Client: How can an antibody grip a site that combines a bulky tryptophan, a charged arginine and exposed backbone? My target is thioredoxin from Mycoplasmatota.

Target sequence: MLKELNKEQVLQEIQTGKPKLLVFYAQWCGPCRMYKSSLEEIASKDGLDVLRVDIDAHKEFAGEAGVQSIPFSQVYNNGKLVKQFTGFKPYEVLKQDVQEILK

Starting antibody Fv: VH: EVQLVESGAEVKKPGSSVKVSCKASGYTFTDYDMHWVRQAPGQGLEWMGGIVIDLDKAYYAQKFQGRVTITADESTSTAYMELSSLRSEDTAVYYCARLVDNNHVYFDVWGQGTTVTVSS VL: QSALTQPASVSGSLGQSVTISCTGTSSDFKNLRYVSWYQQHPGKAPNLMIYESFRGSGVSNRFSGSKSGNTASLTISGLQAEDEADYYCSSRTLSPEIVFGGGTKLTVL

Co-folded model of the target and the binder:
């Protein structure tokens, strides 16, 4: 299940130490809309917590996170940023890229 | 064959509003965003705004915020742009254009343009 | 003026090549993204020529696009009379806005 969060809520989720996929997006972004189906699939099939942040609603947080293009993904495990990447990924590619934290 | 057909030319008085239509055919209307670009006589292209039709969510250039409304009717495959509080400087050709946004961003199909003349 | 600067005019002789530049003028455009080029003949709607380095549908291979940093270029080789038109670049940042350059009038001599 995808969660639509602000900065404070994201930080609380990360502080649980559980694996998180944080995605910065915008509603006007075509690749972001395509990516949503991959995110829904990995959340439902693999149980990965997916956190979404709308950059139009959270400009300061997006800036602090270093967002330069969207969609922008950050992978957290044990409260720490372990990986980040830009662009749409189909489900199978996304799963491979985060496979280590799904164990 | 993808086509965008706009409504006919308009002559308007200052202070009134104009609503231009753009009827799409030859593709799935909700799969693409629709944008509006205007061109005053002898001037360049100026982006006014656009709509993500599938989400019914419109976005506007700051210059036009509060005066422009962009909508779409899925049942007729028609987008609309309404510009209110018209001034003489709003005299222009108004184009609708289909945006492709799939890791590339470009307008692949344009309407023929609607001339709007604002005069007293 | 526009955040994308183009020369007001360029010219070239039949059969020659010409390049039209598009330069970002602000920090938001120091690395141009999603560049596309449009041709417009008088009284006509704009027509897609190039998006990034790809040609639009039906566009002659005489047209090519490239970019480096804050500058994009449209190159037209083998100039023909019908290439005489206005040319616009466009780009997008982290906002829904599509920005157009001011346009370049190409004259074929």
């Amino acid at each position: 299940m995808l969660k639509e969060l602000n900065k404070e809520q994201v930080l609380q989720e990360i502080q649980t130490g559980k694996p998180k996929l944080l995605v910065f997006y915008a509603q006007w972004c075509g690749p972001c809309r395509m990516y949503k189906s991959s995110l829904e699939e990995i959340a439902s099939k693999d149980g990965l917590d997916v956190l979404r942040v709308d950059i139009d609603a959270h400009k300061e947080f997006a800036g602090e996170a270093g967002v330069q293009s969207i969609p922008f993904s950050q992978v957290y495990n044990n409260g720490k940023l372990v990986k980040q990447f830009t662009g749409f990924k189909p489900y199978e590619v996304l799963k491979q890229d985060v496979q280590e934290i799904l164990k | 064959e993808v086509q965008l057909v706009e409504s006919g030319a308009e002559v308007k008085k200052p202070g009134s509003s104009v609503k231009v239509s753009c009827k799409a055919s030859g593709y799935t209307f909700t799969d693409y965003d629709m944008h509006w670009v205007r061109q005053a006589p002898g001037q360049g292209l100026e982006w006014m705004g656009g709509i993500v039709i599938d989400l019914d969510k419109a976005y506007y250039a700051q210059k036009f915020q509060g005066r422009v409304t962009i909508t779409a009717d899925e049942s007729t495959s028609t987008a609309y742009m309404e510009l209110s509080s018209l001034r003489s400087e709003d005299t222009a050709v108004y184009y609708c254009a289909r945006l492709v946004d799939n890791n590339h961003v470009y307008f692949d199909v344009w309407g023929q343009g609607t001339t709007v003349t604002v005069s007293s | 003026q526009s955040a994308l600067t183009q020369p007001a005019s360029v010219s070239g002789s039949l059969g020659q090549s010409v390049t039209i530049s598009c330069t970002g003028t602000s920090s938001d455009f120091k690395n141009l993204r999603y560049v596309s080029w449009y041709q417009q003949h008088p009284g006509k709607a704009p027509n897609l020529m190039i998006y990034e380095s790809f040609r639009g549908s039906g566009v002659s291979n005489r047209f090519s696009g490239s970019k480096s940093g804050n500058t994009a270029s449209l190159t037209i080789s083998g100039l023909q009379a019908e290439d005489e038109a206005d040319y616009y670049c466009s780009s997008r940042t982290l906002s829904p806005e599509i920005v157009f350059g001011g346009g370049t009038k190409l004259t074929v001599l």

Consultant: It needs both nonpolar surfaces and polar partners. All structures and binding effects here are computed, not measured. Numbering runs sequentially along each chain.

Target W28 starts against heavy-chain V52 and Y59 and light-chain R92 and P96, while target R33 forms a salt bridge with heavy-chain D33. Each mutant is compared with the baseline, the best design so far.

Client: Where does P to F at light-chain position 96 land relative to the baseline?

Consultant: Far below it, by prediction. P96, in CDR-L3, rests against target W28, whereas the mutant has no reliable bound structure. Phenylalanine may be too large, or the loop may need proline's rigidity.

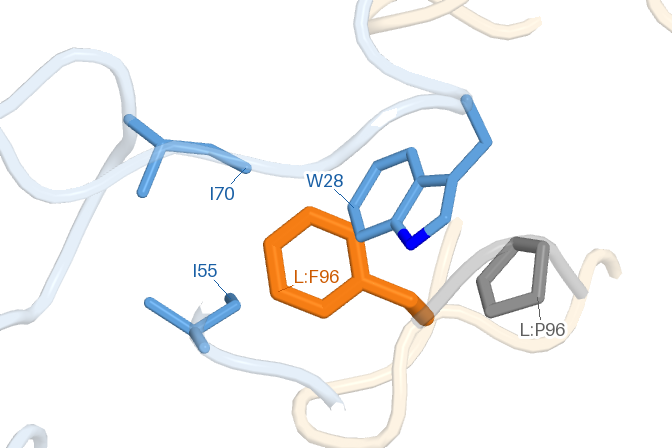
P to F at light-chain position 96, overlaid on the earlier pose, with the old side chain gray, the new orange, and target W28, I55 and I70 blue. Here and below, any dashes link polar atoms that lie close in one sampled model; the discussion ignores those that don't recur across predictions.

Client: Evaluate the effect on affinity of N to S at heavy-chain position 102.

Consultant: No discernible effect is predicted. Both polar side chains only graze target P31, so there seems little to gain or lose. N102 stays in CDR-H3.

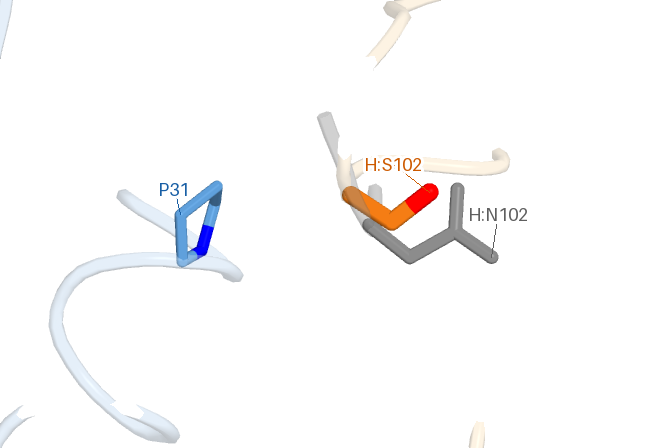
N to S at heavy-chain position 102, with target P31.

Client: Is S to L at light-chain position 95 expected to enhance or reduce affinity?

Consultant: It is expected to reduce it sharply. S95 only brushes target W28, yet with leucine the antibody cannot be placed confidently. This part of CDR-L3 may not accommodate a larger, nonpolar group.

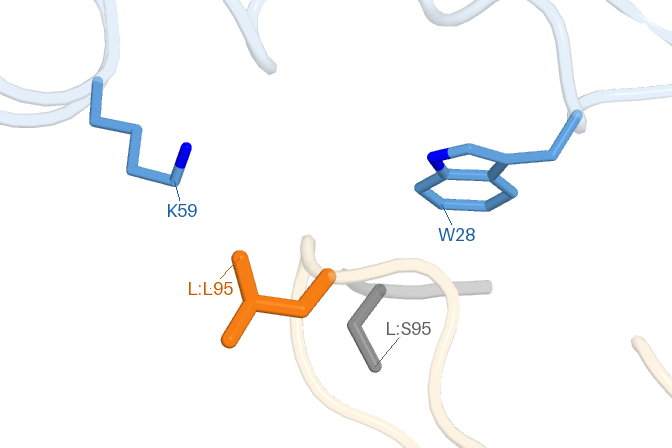
S to L at light-chain position 95, with target W28 and K59.

Client: Claim: L to Y at heavy-chain position 55 makes a better binder. Agree or disagree?

Consultant: Disagree; it is predicted to be about equal. Tyrosine lies against target Q27 and R33, which leucine scarcely reaches from CDR-H2, but the added contact brings no evident benefit. L55 stays.

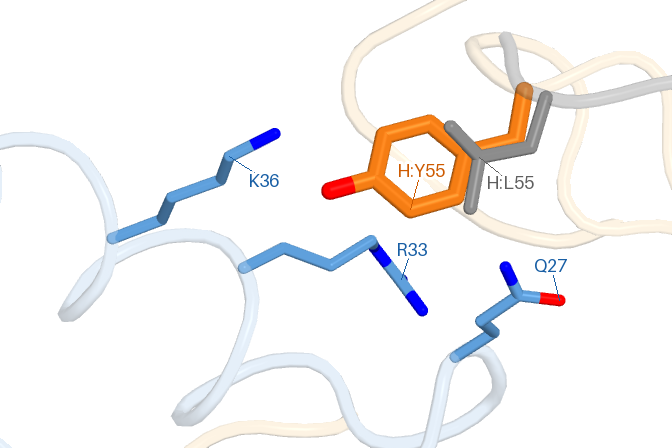
L to Y at heavy-chain position 55, with target Q27, R33 and K36.

Client: Does V to M at heavy-chain position 52 sacrifice binding strength?

Consultant: Yes, predicted strength drops. Valine sits against target W28 and R33; methionine keeps W28 but trades R33 for Q27. Heavy-chain D54 gains a salt bridge to target R33, apparently without compensating. A short, branched side chain probably fits better.

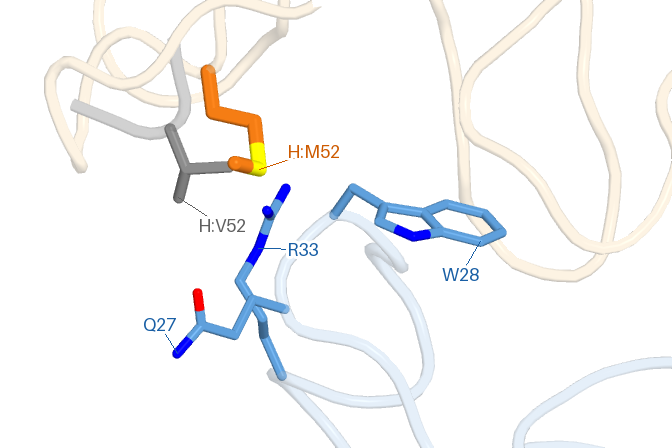
V to M at heavy-chain position 52, with target Q27, W28 and R33.

Client: State whether D to E at heavy-chain position 54 is favourable or unfavourable for binding.

Consultant: Favourable, as modelled. Aspartate makes no consistent target contact from CDR-H2, while glutamate forms a salt bridge with target R33. Its extra methylene plausibly brings the charge within reach. E54 joins the baseline.

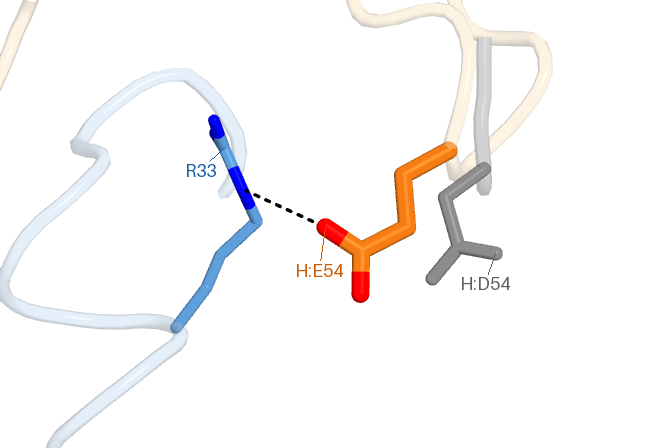
D to E at heavy-chain position 54, with target R33.

Client: Where does T to G at light-chain position 93 land against that baseline?

Consultant: Above it in the predictions, so G93 is carried forward. Both residues hardly meet target W28, and the contacts don't explain the gain. Glycine may let CDR-L3 adopt a less strained shape.

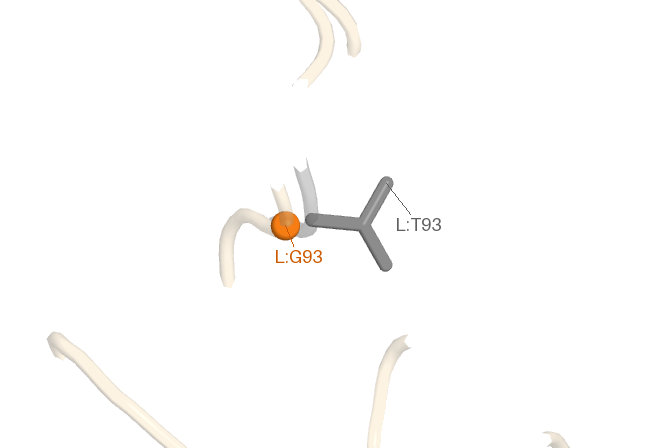
T to G at light-chain position 93, with no target residue close enough to show.

Client: How does E to Q at heavy-chain position 54 affect affinity?

Consultant: Computed affinity decreases. The salt bridge to target R33 dwindles to a glancing contact. Glutamine has similar length but no charge, so together with the aspartate result, this suggests that both reach and charge matter.

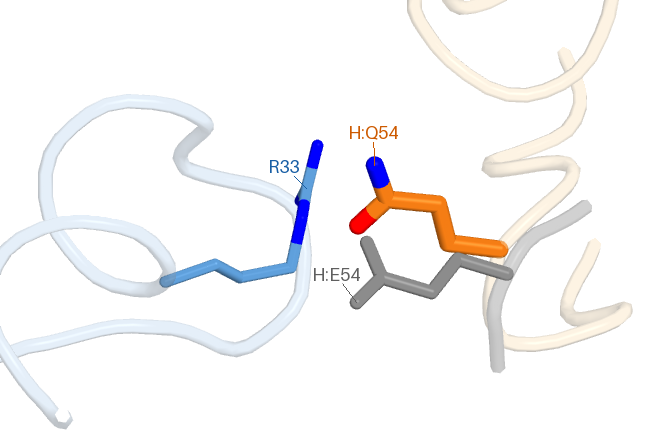
E to Q at heavy-chain position 54, with target R33.

Client: Should P to E at light-chain position 96 enhance or reduce affinity?

Consultant: A large reduction is expected. Proline lies against target W28, but glutamate leaves no dependable binding arrangement. Putting a charge in nonpolar surroundings could be costly, as could loosening the loop.

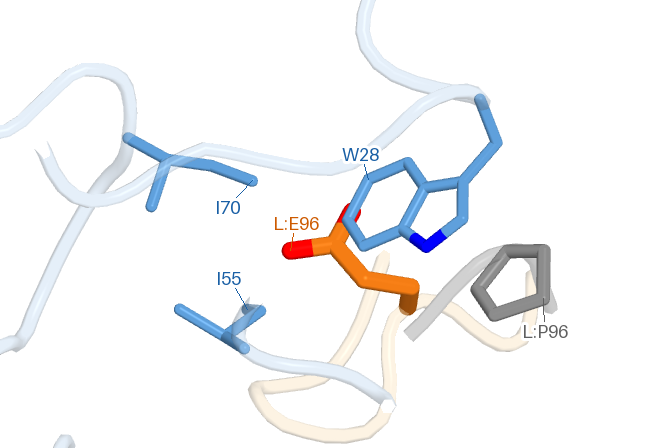
P to E at light-chain position 96, overlaid on the earlier pose, with target W28, I55 and I70.

Client: Claim: N to G at heavy-chain position 103 beats the baseline. Agree or disagree?

Consultant: Agree, it is predicted to bind better, and G103 is kept. In this baseline asparagine only skims target P31, as does glycine, so contacts leave the gain unexplained. Removing the side chain might relieve strain in CDR-H3.

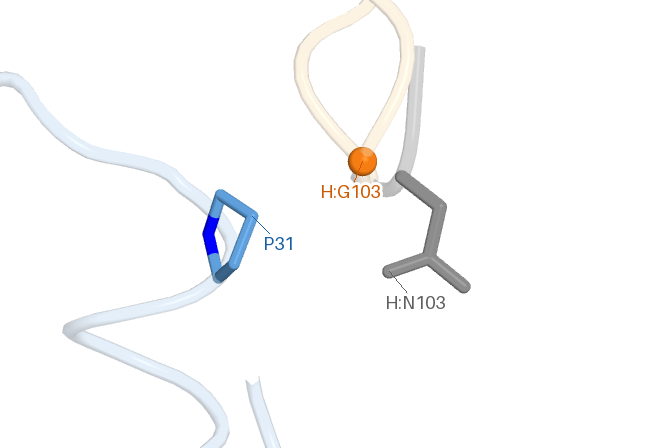
N to G at heavy-chain position 103, with target P31.

Client: Does R to L at light-chain position 92 sacrifice binding strength?

Consultant: Yes, a great deal, by prediction. R92 presses against target W28, while the mutant's placement is uncertain. Arginine's long chain and flat, cationic tip suit an aromatic ring, and leucine probably cannot replace them.

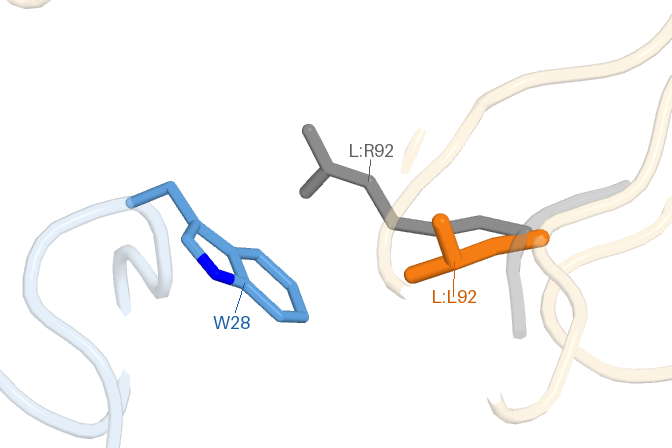
R to L at light-chain position 92, overlaid on the earlier pose, with target W28.

Client: Is D to E at heavy-chain position 33 favourable or unfavourable?

Consultant: Strongly unfavourable, as computed. This CDR-H1 substitution keeps the salt bridge to target R33, and light-chain R33 gains packing against target Q68. However, heavy-chain V52 loses its packing with target W28 and R33, as does heavy-chain L55 with target Q27. The longer acid seems to hold its bridge at the expense of the surrounding fit.

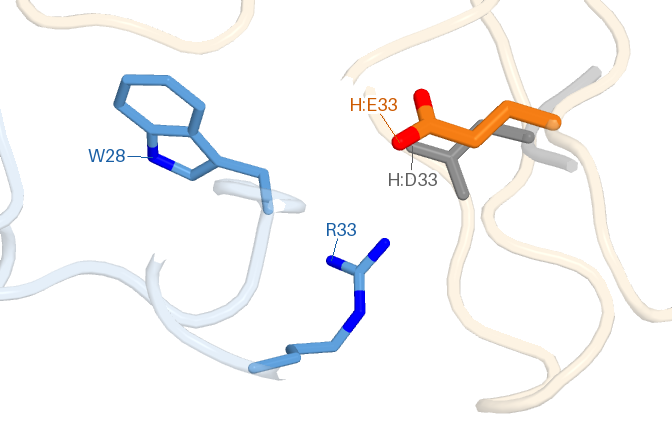
D to E at heavy-chain position 33, with target W28 and R33.

Client: Where does Y to D at light-chain position 34 land?

Consultant: On par with the baseline in predicted binding. Tyrosine, in CDR-L1, just grazes target S69 and I70, and aspartate has no lasting contact, suggesting the ring contributes little. Y34 stays.

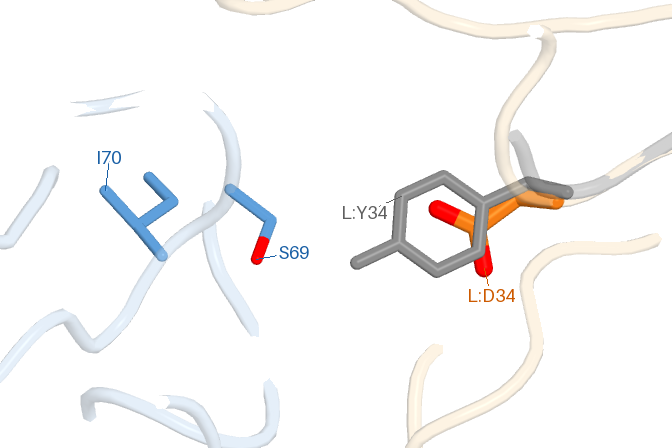
Y to D at light-chain position 34, with target S69 and I70.

Client: Evaluate the effect of S to G at light-chain position 95.

Consultant: Predicted affinity decreases. Either residue makes only marginal contact with target W28, so contacts offer no explanation. Since leucine also fares worse, serine may support the loop's shape by being small yet less flexible than glycine.

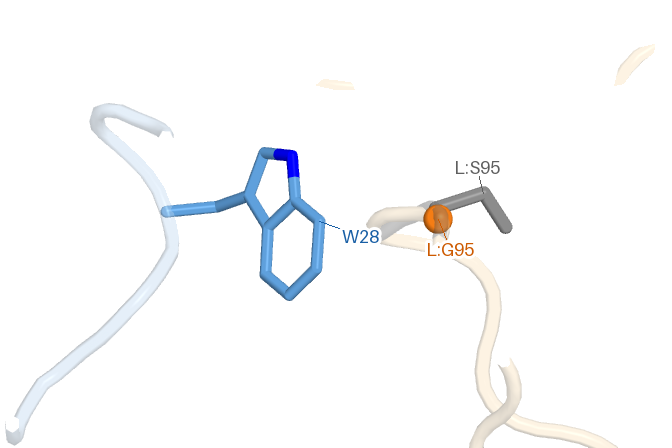
S to G at light-chain position 95, with target W28.

Client: Is G to W at heavy-chain position 103 expected to be enhancing or reducing?

Consultant: Expected to be strongly reducing. Glycine lightly touches target P31, whereas tryptophan settles against target F88. Despite that aromatic contact, its bulk may distort CDR-H3, consistent with glycine also outranking asparagine.

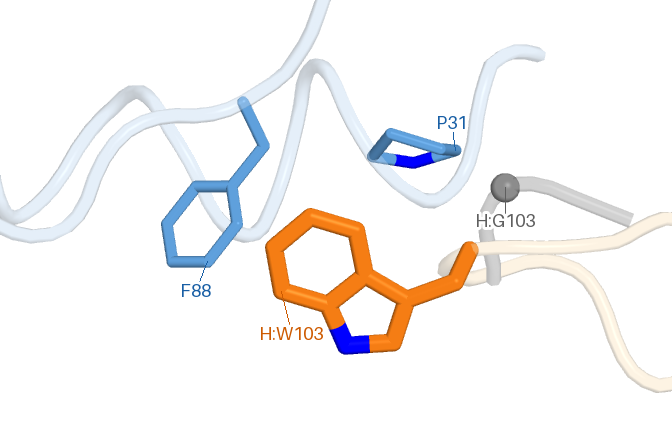
G to W at heavy-chain position 103, with target P31 and F88.

Client: Claim: P to I at light-chain position 96 gives a better binder. Agree or disagree?

Consultant: Disagree; modelled binding is worse. Isoleucine preserves the contact with target W28, but light-chain L94 no longer rests on target I70. With phenylalanine and glutamate also falling short, proline's ring probably shapes the loop and positions L94.

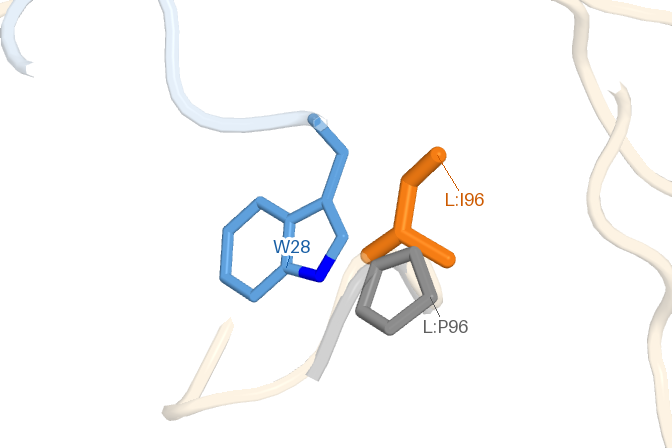
P to I at light-chain position 96, with target W28.

Client: Which design is best overall?

Consultant: The one combining D to E at heavy-chain position 54, N to G at heavy-chain position 103 and T to G at light-chain position 93. It is predicted to bind far better than the start, with a confidently modelled interface.

Final sequence: VH: EVQLVESGAEVKKPGSSVKVSCKASGYTFTDYDMHWVRQAPGQGLEWMGGIVIELDKAYYAQKFQGRVTITADESTSTAYMELSSLRSEDTAVYYCARLVDNGHVYFDVWGQGTTVTVSS VL: QSALTQPASVSGSLGQSVTISCTGTSSDFKNLRYVSWYQQHPGKAPNLMIYESFRGSGVSNRFSGSKSGNTASLTISGLQAEDEADYYCSSRGLSPEIVFGGGTKLTVL

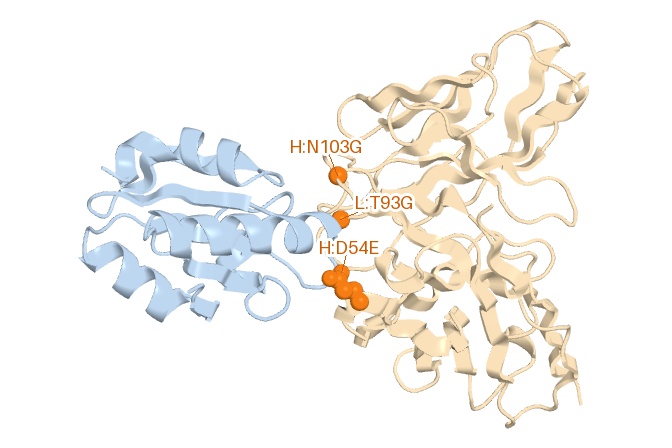
The final complex, with the target pale blue, the binder pale orange and side chains that differ from the start as orange spheres.

Client: What does this target want from a binder?

Consultant: The predictions favour surrounding target W28 with compact V52 and aromatic Y59 from the heavy chain, plus cationic R92 and rigid P96 from the light chain. For target R33, they favour two heavy-chain acids of particular lengths, short D33 and longer E54. Nearby, heavy-chain L55 and K57 lie against target Q27.

Light-chain L94 supplies a nonpolar side chain to target I55 and the stretch from V67 to I70. Heavy-chain D101 and light-chain R33 hydrogen-bond to the backbone of target G30 and Q68, respectively. These three, like heavy-chain K57 and Y59, are never substituted, so their roles rest on modelled contacts alone.

Within the CDR3 loops, the predictions prefer glycine at heavy-chain 103 and light-chain 93, but serine at light-chain 95. They argue against bulk at heavy-chain 103 or light-chain 95, longer side chains at heavy-chain 33 or 52, removing the charge at heavy-chain 54, and replacing light-chain R92 or P96.